Interviewer: The target is a PIN domain-containing protein from the Microgenomates group.

Target sequence: MDRVVLDTDTLIDYSKGYAPWIDTAMQTGSIRPVLPTIVIAEFFASKTLDDPYEIEVADRTFALFDRQDLTEPIAKTLGGLLRHKTYPVGAGTADLIIAATALSLQAPLATRNTAHFRSIPGLAFFPKVLP

Starting antibody, with heavy (HC) and light (LC) chains each numbered sequentially: VH: QVQLQESGPGLVKPSETLSLTCAVSGYSIRFRGSWGWIRQPPGKGLEWIGSIVNTIITSYNPSLKSRVTISVDTSKNQFSLKLSSVTAADTAVYYCAGNRGSGDTFENWGQGTLVTVSS VL: QSVLTQPPSVSAAPGQKVTISCSGSSSNIGKYEVSWYQQLPGTAPKRLIYDNNKRPSGIPDRFSGSKSGTSATLGITGLQTGDEADYYCGTYGKGKVMVFGGGTKLEIK

Predicted complex (target, then binder):
Amino acid sequence: MDRVVLDTDTLIDYSKGYAPWIDTAMQTGSIRPVLPTIVIAEFFASKTLDDPYEIEVADRTFALFDRQDLTEPIAKTLGGLLRHKTYPVGAGTADLIIAATALSLQAPLATRNTAHFRSIPGLAFFPKVLP
Amino acid sequence: QVQLQESGPGLVKPSETLSLTCAVSGYSIRFRGSWGWIRQPPGKGLEWIGSIVNTIITSYNPSLKSRVTISVDTSKNQFSLKLSSVTAADTAVYYCAGNRGSGDTFENWGQGTLVTVSS
Amino acid sequence: QSVLTQPPSVSAAPGQKVTISCSGSSSNIGKYEVSWYQQLPGTAPKRLIYDNNKRPSGIPDRFSGSKSGTSATLGITGLQTGDEADYYCGTYGKGKVMVFGGGTKLEIK
Repeated sequence: MDRVVLDTDTLIDYSKGYAPWIDTAMQTGSIRPVLPTIVIAEFFASKTLDDPYEIEVADRTFALFDRQDLTEPIAKTLGGLLRHKTYPVGAGTADLIIAATALSLQAPLATRNTAHFRSIPGLAFFPKVLP
Repeated sequence: QVQLQESGPGLVKPSETLSLTCAVSGYSIRFRGSWGWIRQPPGKGLEWIGSIVNTIITSYNPSLKSRVTISVDTSKNQFSLKLSSVTAADTAVYYCAGNRGSGDTFENWGQGTLVTVSS
Repeated sequence: QSVLTQPPSVSAAPGQKVTISCSGSSSNIGKYEVSWYQQLPGTAPKRLIYDNNKRPSGIPDRFSGSKSGTSATLGITGLQTGDEADYYCGTYGKGKVMVFGGGTKLEIK
């Protein structure tokens, strides 16, 4: 069972029903989705999360995934990305944390926005994307 | 393709419980989703009755909530409505509808079933 | 009175365009995504628009949606006689309570 790291847009799509492949893959055991906790922070930026009912729905959604905190090994990987500046101009801090998570776990990233990530060495995408 | 079909009695006596079932095909309701009931009295607009989200989290129309129960049977891939203590005002076409996420929309609708409350 | 306010009816000739408004509040349209539903006579509602402005597969691009502040708008261009129907907006509010507008009857002359 291969791990796949989710970005924020992928989680949002999943929560709205637009990424049914995630349910299929979990049901069949073909992949193990991993949710970086910085993605939770971006998800919780929505105005709807002032509502306790929406918080409960969101928490149940997160519970479907293995959550991955920004650990010291991942932080060191992130530090390397920042030091070498091997990322596109305008990439946000959250994007870099997500990429560092995927690199540190040796797992591909599921994203619909590969432009944010394409210059990062060693980062694989799910499904595999060939330039 | 997700398909929904209502079933249940078309005639219910006043003070009794209206009971309907929605069969879902093309998607396992055990997975994440929002499944709901909407009614439409003859010649009137749509009224949301309630929904069940991710099989356990219920939300009900405040005007009906004391009389409404929505439940899921994942083994049969069905969800159900019970509306207690009905009156003539509960006469309507009842629709089941669903969304494969917890979003703000009803993606798929059943064809509807008329329930008449009469002696 | 519906929490979401729509005009009771609109009318136009074939080939023309109409807009249908849906007015809500900061607690519903201001926070949640808006959907639009078409109900042809004697049929179940069918989703036309979701996420404010997105069309499901099979819905022609002459149907459009937009949202600004606490209001949403359905636009229909190139009107056809088959568009004669009732149109409902829908969204959520606090407590994940779903609300529909009162509906707008579109008449084609």

Designer: All the structures and binding outcomes here come from computer predictions, and none is measured.

Interviewer: How does HC R32N/I57L with LC G95S/K96Q fare?

Designer: It ranks worse, so the starting antibody remains the parent. There, HC R32 forms a salt bridge with target D23, HC I57 and LC G95 hydrogen-bond to target Y53 and D51 respectively, and LC K96 pairs with target E54. Glutamine cannot keep that last charge pair, but the candidate has no reliable pose to reveal the cause.

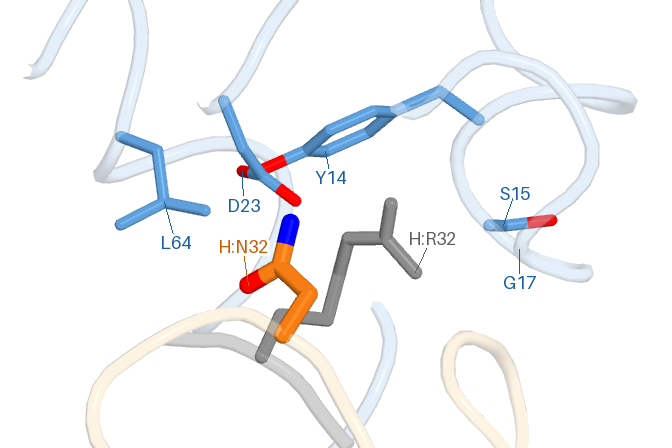
HC R32N overlaid on the parent's pose near target Y14 and D23, with the old side chain gray, the new one orange and target residues blue. Throughout, dashed lines are the polar contacts of just the one model drawn; the text follows the consensus of the predictions, so the two can differ.

Interviewer: What about HC R32N/I56R?

Designer: Computed binding goes up, and this becomes the parent. HC N32 gives up the salt bridge but hydrogen-bonds to target D23 through its backbone, still packing against target Y14 and bonding to its backbone. HC R56 rests on target R60 as isoleucine did, now with like charges close together. These contacts don't readily explain the gain.

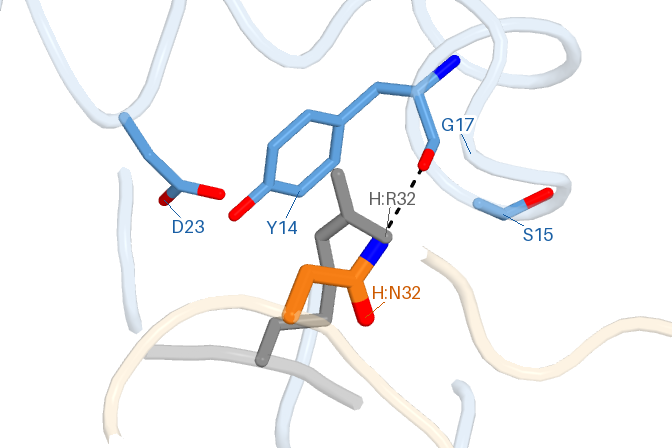
HC R32N beside target Y14, S15 and D23.

Interviewer: And HC G101T with LC G30Y?

Designer: That falls far behind in the prediction, with no dependable pose. In the parent, HC G101 skims target residues 14 to 17, and the LC G30 backbone hydrogen-bonds to target K47. Either site may lack room for a bigger residue.

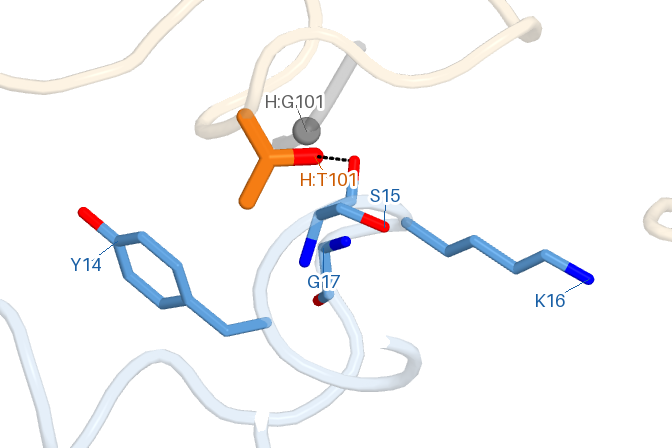
HC G101T near target Y14, S15, K16 and G17.

Interviewer: What does HC I57L do alone?

Designer: It is predicted to be harmless, ranking about level, and the parent stays. Leucine covers the same target residues, Y53, E56, V57 and R60, and adds a backbone hydrogen bond to Y53. The two similarly sized hydrophobic side chains seem interchangeable here.

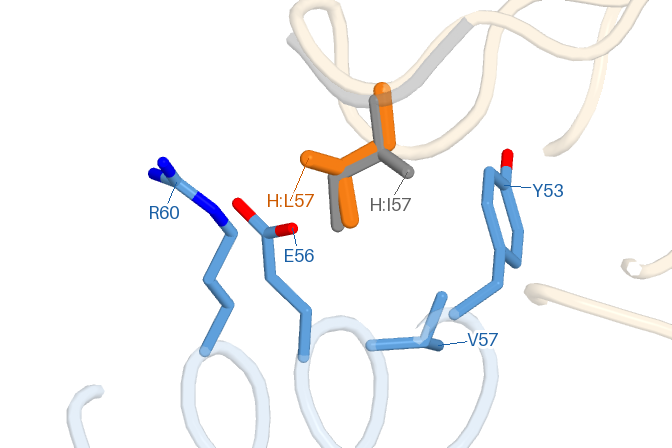
HC I57L against target Y53, E56, V57 and R60.

Interviewer: How about HC G101P with LC G30L/D51P/G95Y?

Designer: The candidate ranks far worse and cannot be placed with confidence. It replaces glycines lying close to the target, and removes the LC D51 carboxylate that pairs with target K16 and hydrogen-bonds to target Y18. Crowding, proline's rigidity or the lost charge could each contribute.

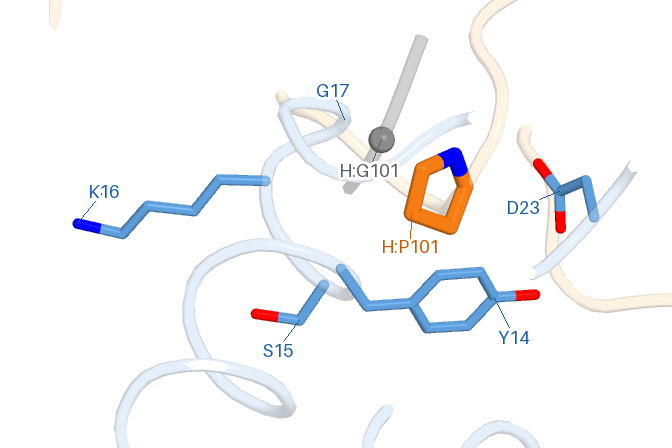
HC G101P near target Y14, S15, K16 and G17.

Interviewer: What happens with LC G30A/Y32R/Y50S/D51N?

Designer: Computed binding drops sharply. LC R32 forms a salt bridge with target E54 but loses tyrosine's packing on target T48. LC A30 lets go of target K47, and framework residue LC S50 of target Y18. LC N51 still holds Y18 but, being neutral, loses the salt bridge to target K16. The new charge pair apparently cannot cover these losses.

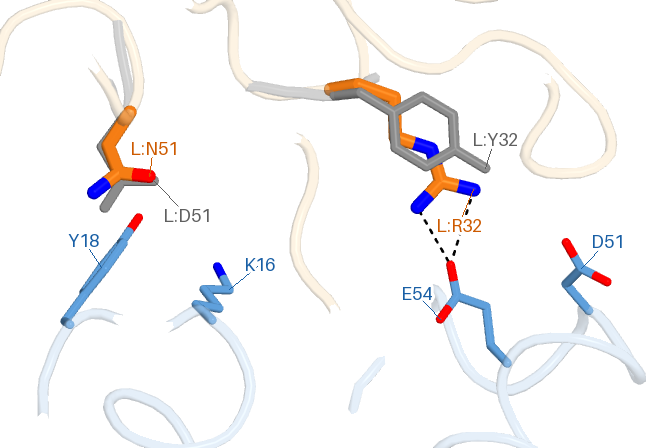
LC Y32R/D51N near target K16, Y18 and E54, with the parent overlaid on the new pose.

Interviewer: And HC I57M with LC G95K?

Designer: It ranks much worse, and its pose is uncertain. Methionine might plausibly cover the patch around target V57 as isoleucine does, whereas lysine adds bulk where the LC G95 backbone meets target D51. I suspect the lysine, though neither mutation is isolated.

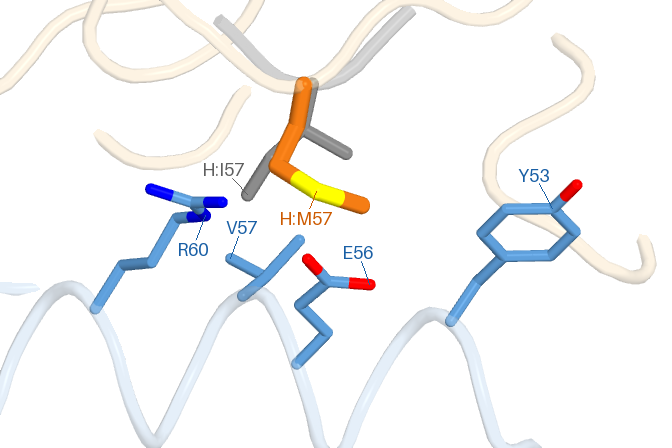
HC I57M near target Y53, E56, V57 and R60.

Interviewer: What about just LC Y32A?

Designer: This is predicted to be very harmful, leaving no trustworthy pose. The tyrosine packs against target T48 and hydrogen-bonds to target E54. Alanine has neither ring nor hydroxyl, which suggests this side chain anchors the interface.

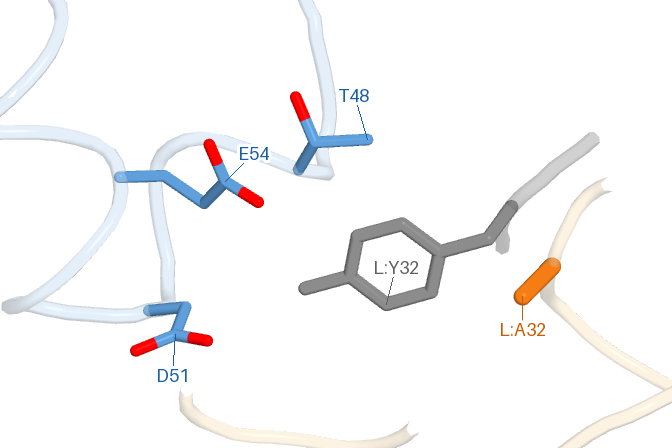
LC Y32A near target T48, D51 and E54.

Interviewer: How does HC R100K do?

Designer: It comes out ahead in the prediction and is carried forward. Arginine only grazes target G17 and P20, while lysine packs against P20. The charge is unchanged, so the slimmer side chain probably fits the proline ring better.

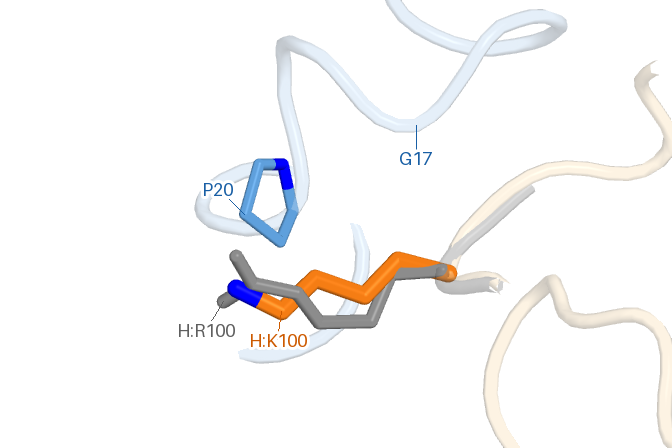
HC R100K beside target G17 and P20.

Interviewer: What about HC N32R/N54L?

Designer: Computed binding goes down, even though HC R32 regains its salt bridge to target D23. HC L54 trades a backbone hydrogen bond to target R60 for packing on target V57 and R60. Together with the earlier gain, this hints that asparagine suits HC 32 better, although both comparisons include another mutation.

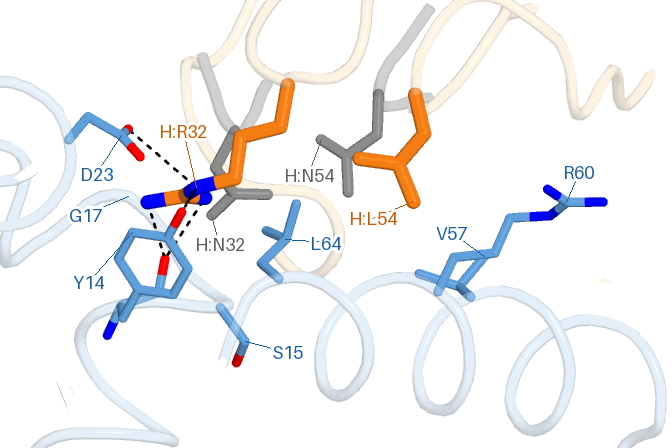
HC N32R/N54L with target Y14, D23, V57 and R60.

Interviewer: And HC N32H/T58Y?

Designer: The prediction puts it far behind. HC H32 keeps its hold on target Y14 and reaches target S15, but loses the backbone bond to target D23. Tyrosine at HC 58 only brushes target Y53, as threonine does. LC G30 also loses its bond to target K47, so the added bulk may shift the binder.

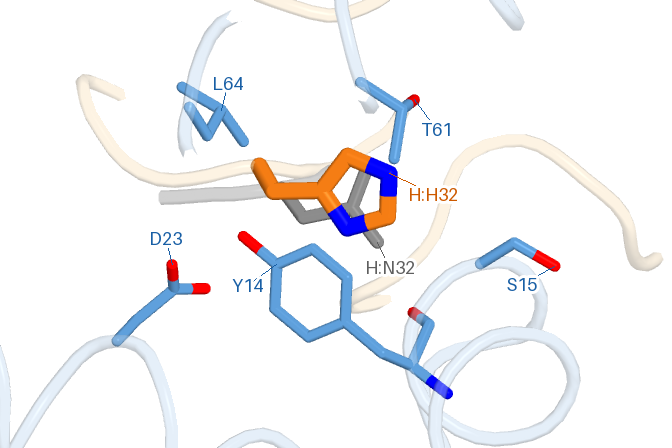
HC N32H near target Y14, S15 and D23.

Interviewer: How does HC N54L/I57L/G103S with LC K96R fare?

Designer: It ranks better and takes over as parent. HC S103 packs on target K16, where glycine only grazed target S15. LC R96 keeps the salt bridge to target E54 and reaches target V57. HC L57 gains packing and a backbone bond with target Y53, while HC L54 loses its bond to target R60 and makes only light contact. Since I57L alone changes little and N54L also appears in a losing candidate, the other two are plausible contributors, but neither is isolated.

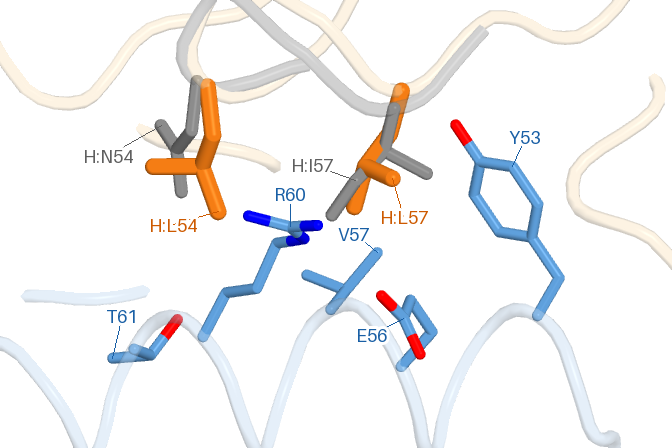
HC I57L/N54L beside target Y53, V57, R60 and T61.

Interviewer: What does LC G30T/G95D do?

Designer: The pair is predicted to be harmful. LC T30 loses the backbone bond to target K47, and neighboring LC K31 loses its salt bridge to target D50. LC D95 keeps the backbone bond to target D51 but puts a negative charge beside that aspartate, which is probably unfavorable.

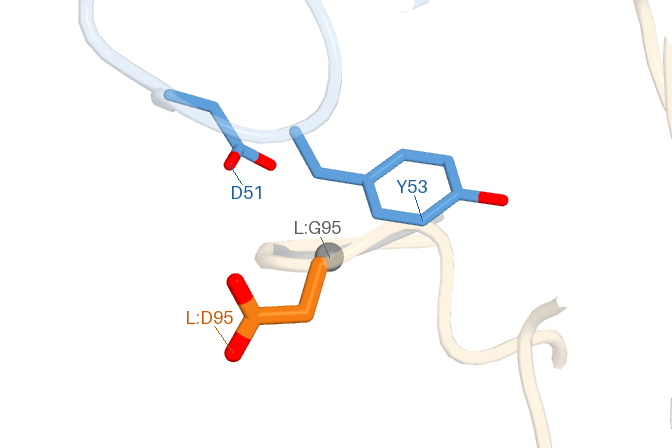
LC G95D near target D51 and Y53.

Interviewer: And HC F31Y/G101L?

Designer: Computed binding falls steeply. HC Y31 gains a hydrogen bond to target Q27 but stops packing on target D23. HC L101 presses against target Y14 and G17, while HC N32 loses its contacts with Y14 and D23. Leucine may be displacing the asparagine. Threonine and proline at HC 101 also appear in heavy losses, always alongside other mutations.

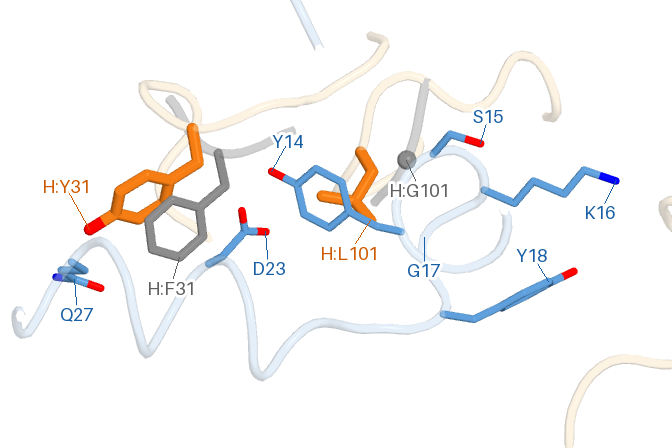
HC G101L/F31Y with target Y14, G17, D23 and Q27.

Interviewer: What about HC S59G?

Designer: It ranks worse. Serine packs on target Y53, which glycine hardly reaches, and HC L57 loses its packing on that ring too. The small side chain seems to help seat the tyrosine against CDR-H2.

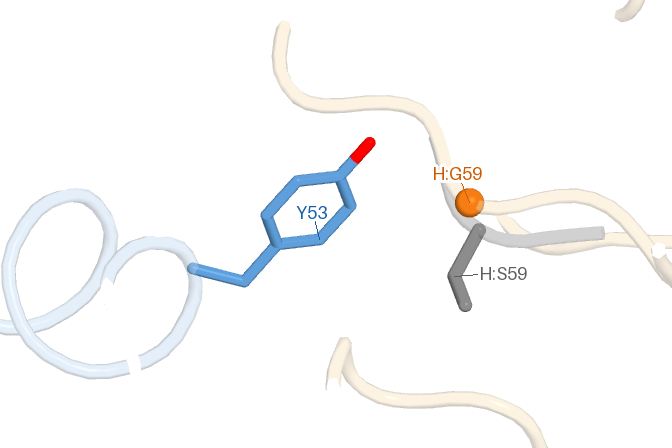
HC S59G beside target Y53.

Interviewer: How about HC T58Y with LC K31Q?

Designer: That comes out far behind in the prediction. Neutral LC Q31 loses lysine's salt bridge to target D50 and its packing on target K47, and the LC G30 bond to K47 disappears too. HC Y58 again gains nothing against target Y53. Both T58Y candidates fare badly, so the lost charge may be only part of the cause.

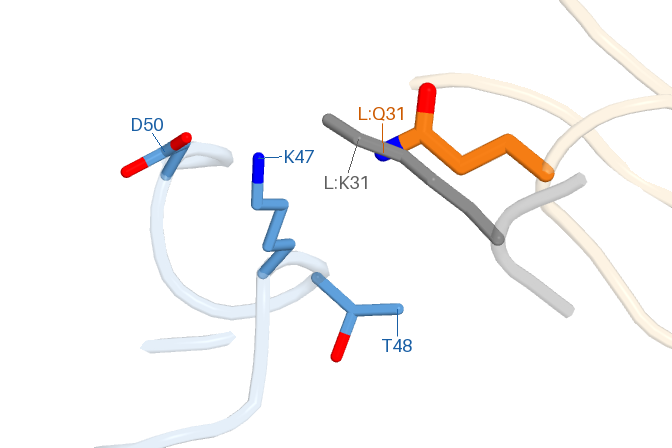
LC K31Q near target K47, T48 and D50.

Interviewer: And HC R30S/N99G?

Designer: The pair is predicted to be helpful and is kept. HC R30 and N99 only graze target Q27 and K16 respectively, and their smaller replacements make no lasting contact. LC Y32 gains packing on target E54. Trimming may let the loops settle, but the contacts offer little direct explanation.

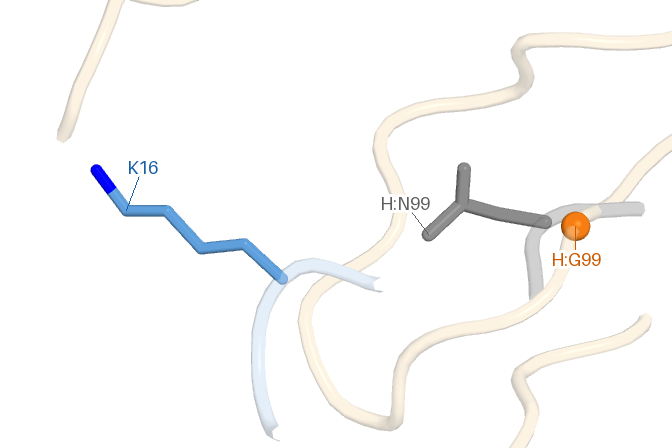
HC N99G near target K16.

Interviewer: Which design is best overall?

Designer: That one, which ranks far better than the start and has a confidently predicted interface. It carries HC R30S/R32N/N54L/I56R/I57L/N99G/R100K/G103S and LC K96R.

Final sequence: VH: QVQLQESGPGLVKPSETLSLTCAVSGYSISFNGSWGWIRQPPGKGLEWIGSIVLTRLTSYNPSLKSRVTISVDTSKNQFSLKLSSVTAADTAVYYCAGGKGSSDTFENWGQGTLVTVSS VL: QSVLTQPPSVSAAPGQKVTISCSGSSSNIGKYEVSWYQQLPGTAPKRLIYDNNKRPSGIPDRFSGSKSGTSATLGITGLQTGDEADYYCGTYGKGRVMVFGGGTKLEIK

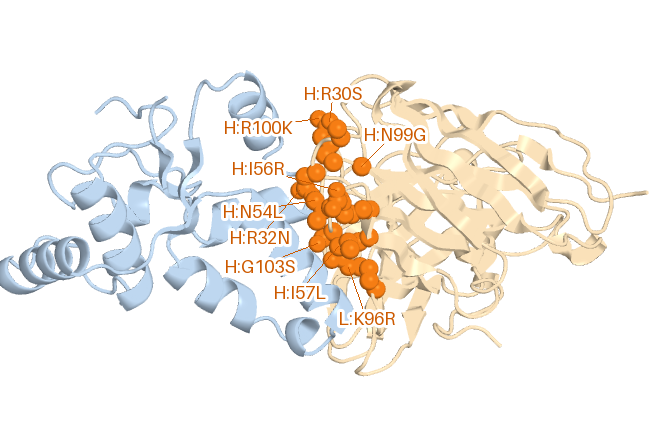
The final complex, with the target pale blue, the binder pale orange and side chains that differ from the start as orange spheres.

Interviewer: What does this target want from a binder?

Designer: On the light chain, the predictions favor tyrosine at LC 32 against target T48 and E54, and an aromatic ring at LC 50 against target Y18. They also favor matched charges: acidic LC E33 and D51 for target K16, and basic LC K31 and R96 for target D50 and E54 respectively.

On the heavy chain, they favor leucine or isoleucine at HC 57 with serine at HC 59 around target Y53, lysine at HC 100 on target P20, and probably asparagine at HC 32 by target Y14 and D23. HC F31 packs on target D23 and Q27, and the backbones of HC S102 and S103 bond to target S15.

They disfavor replacing the glycines at HC 101, LC 30 and LC 95, putting tyrosine at HC 58, and neutralizing the light chain's charge pairs, though that evidence comes from combined mutations. Single mutations give the firmest predicted lessons: keep LC Y32 and HC S59, and prefer lysine to arginine at HC 100.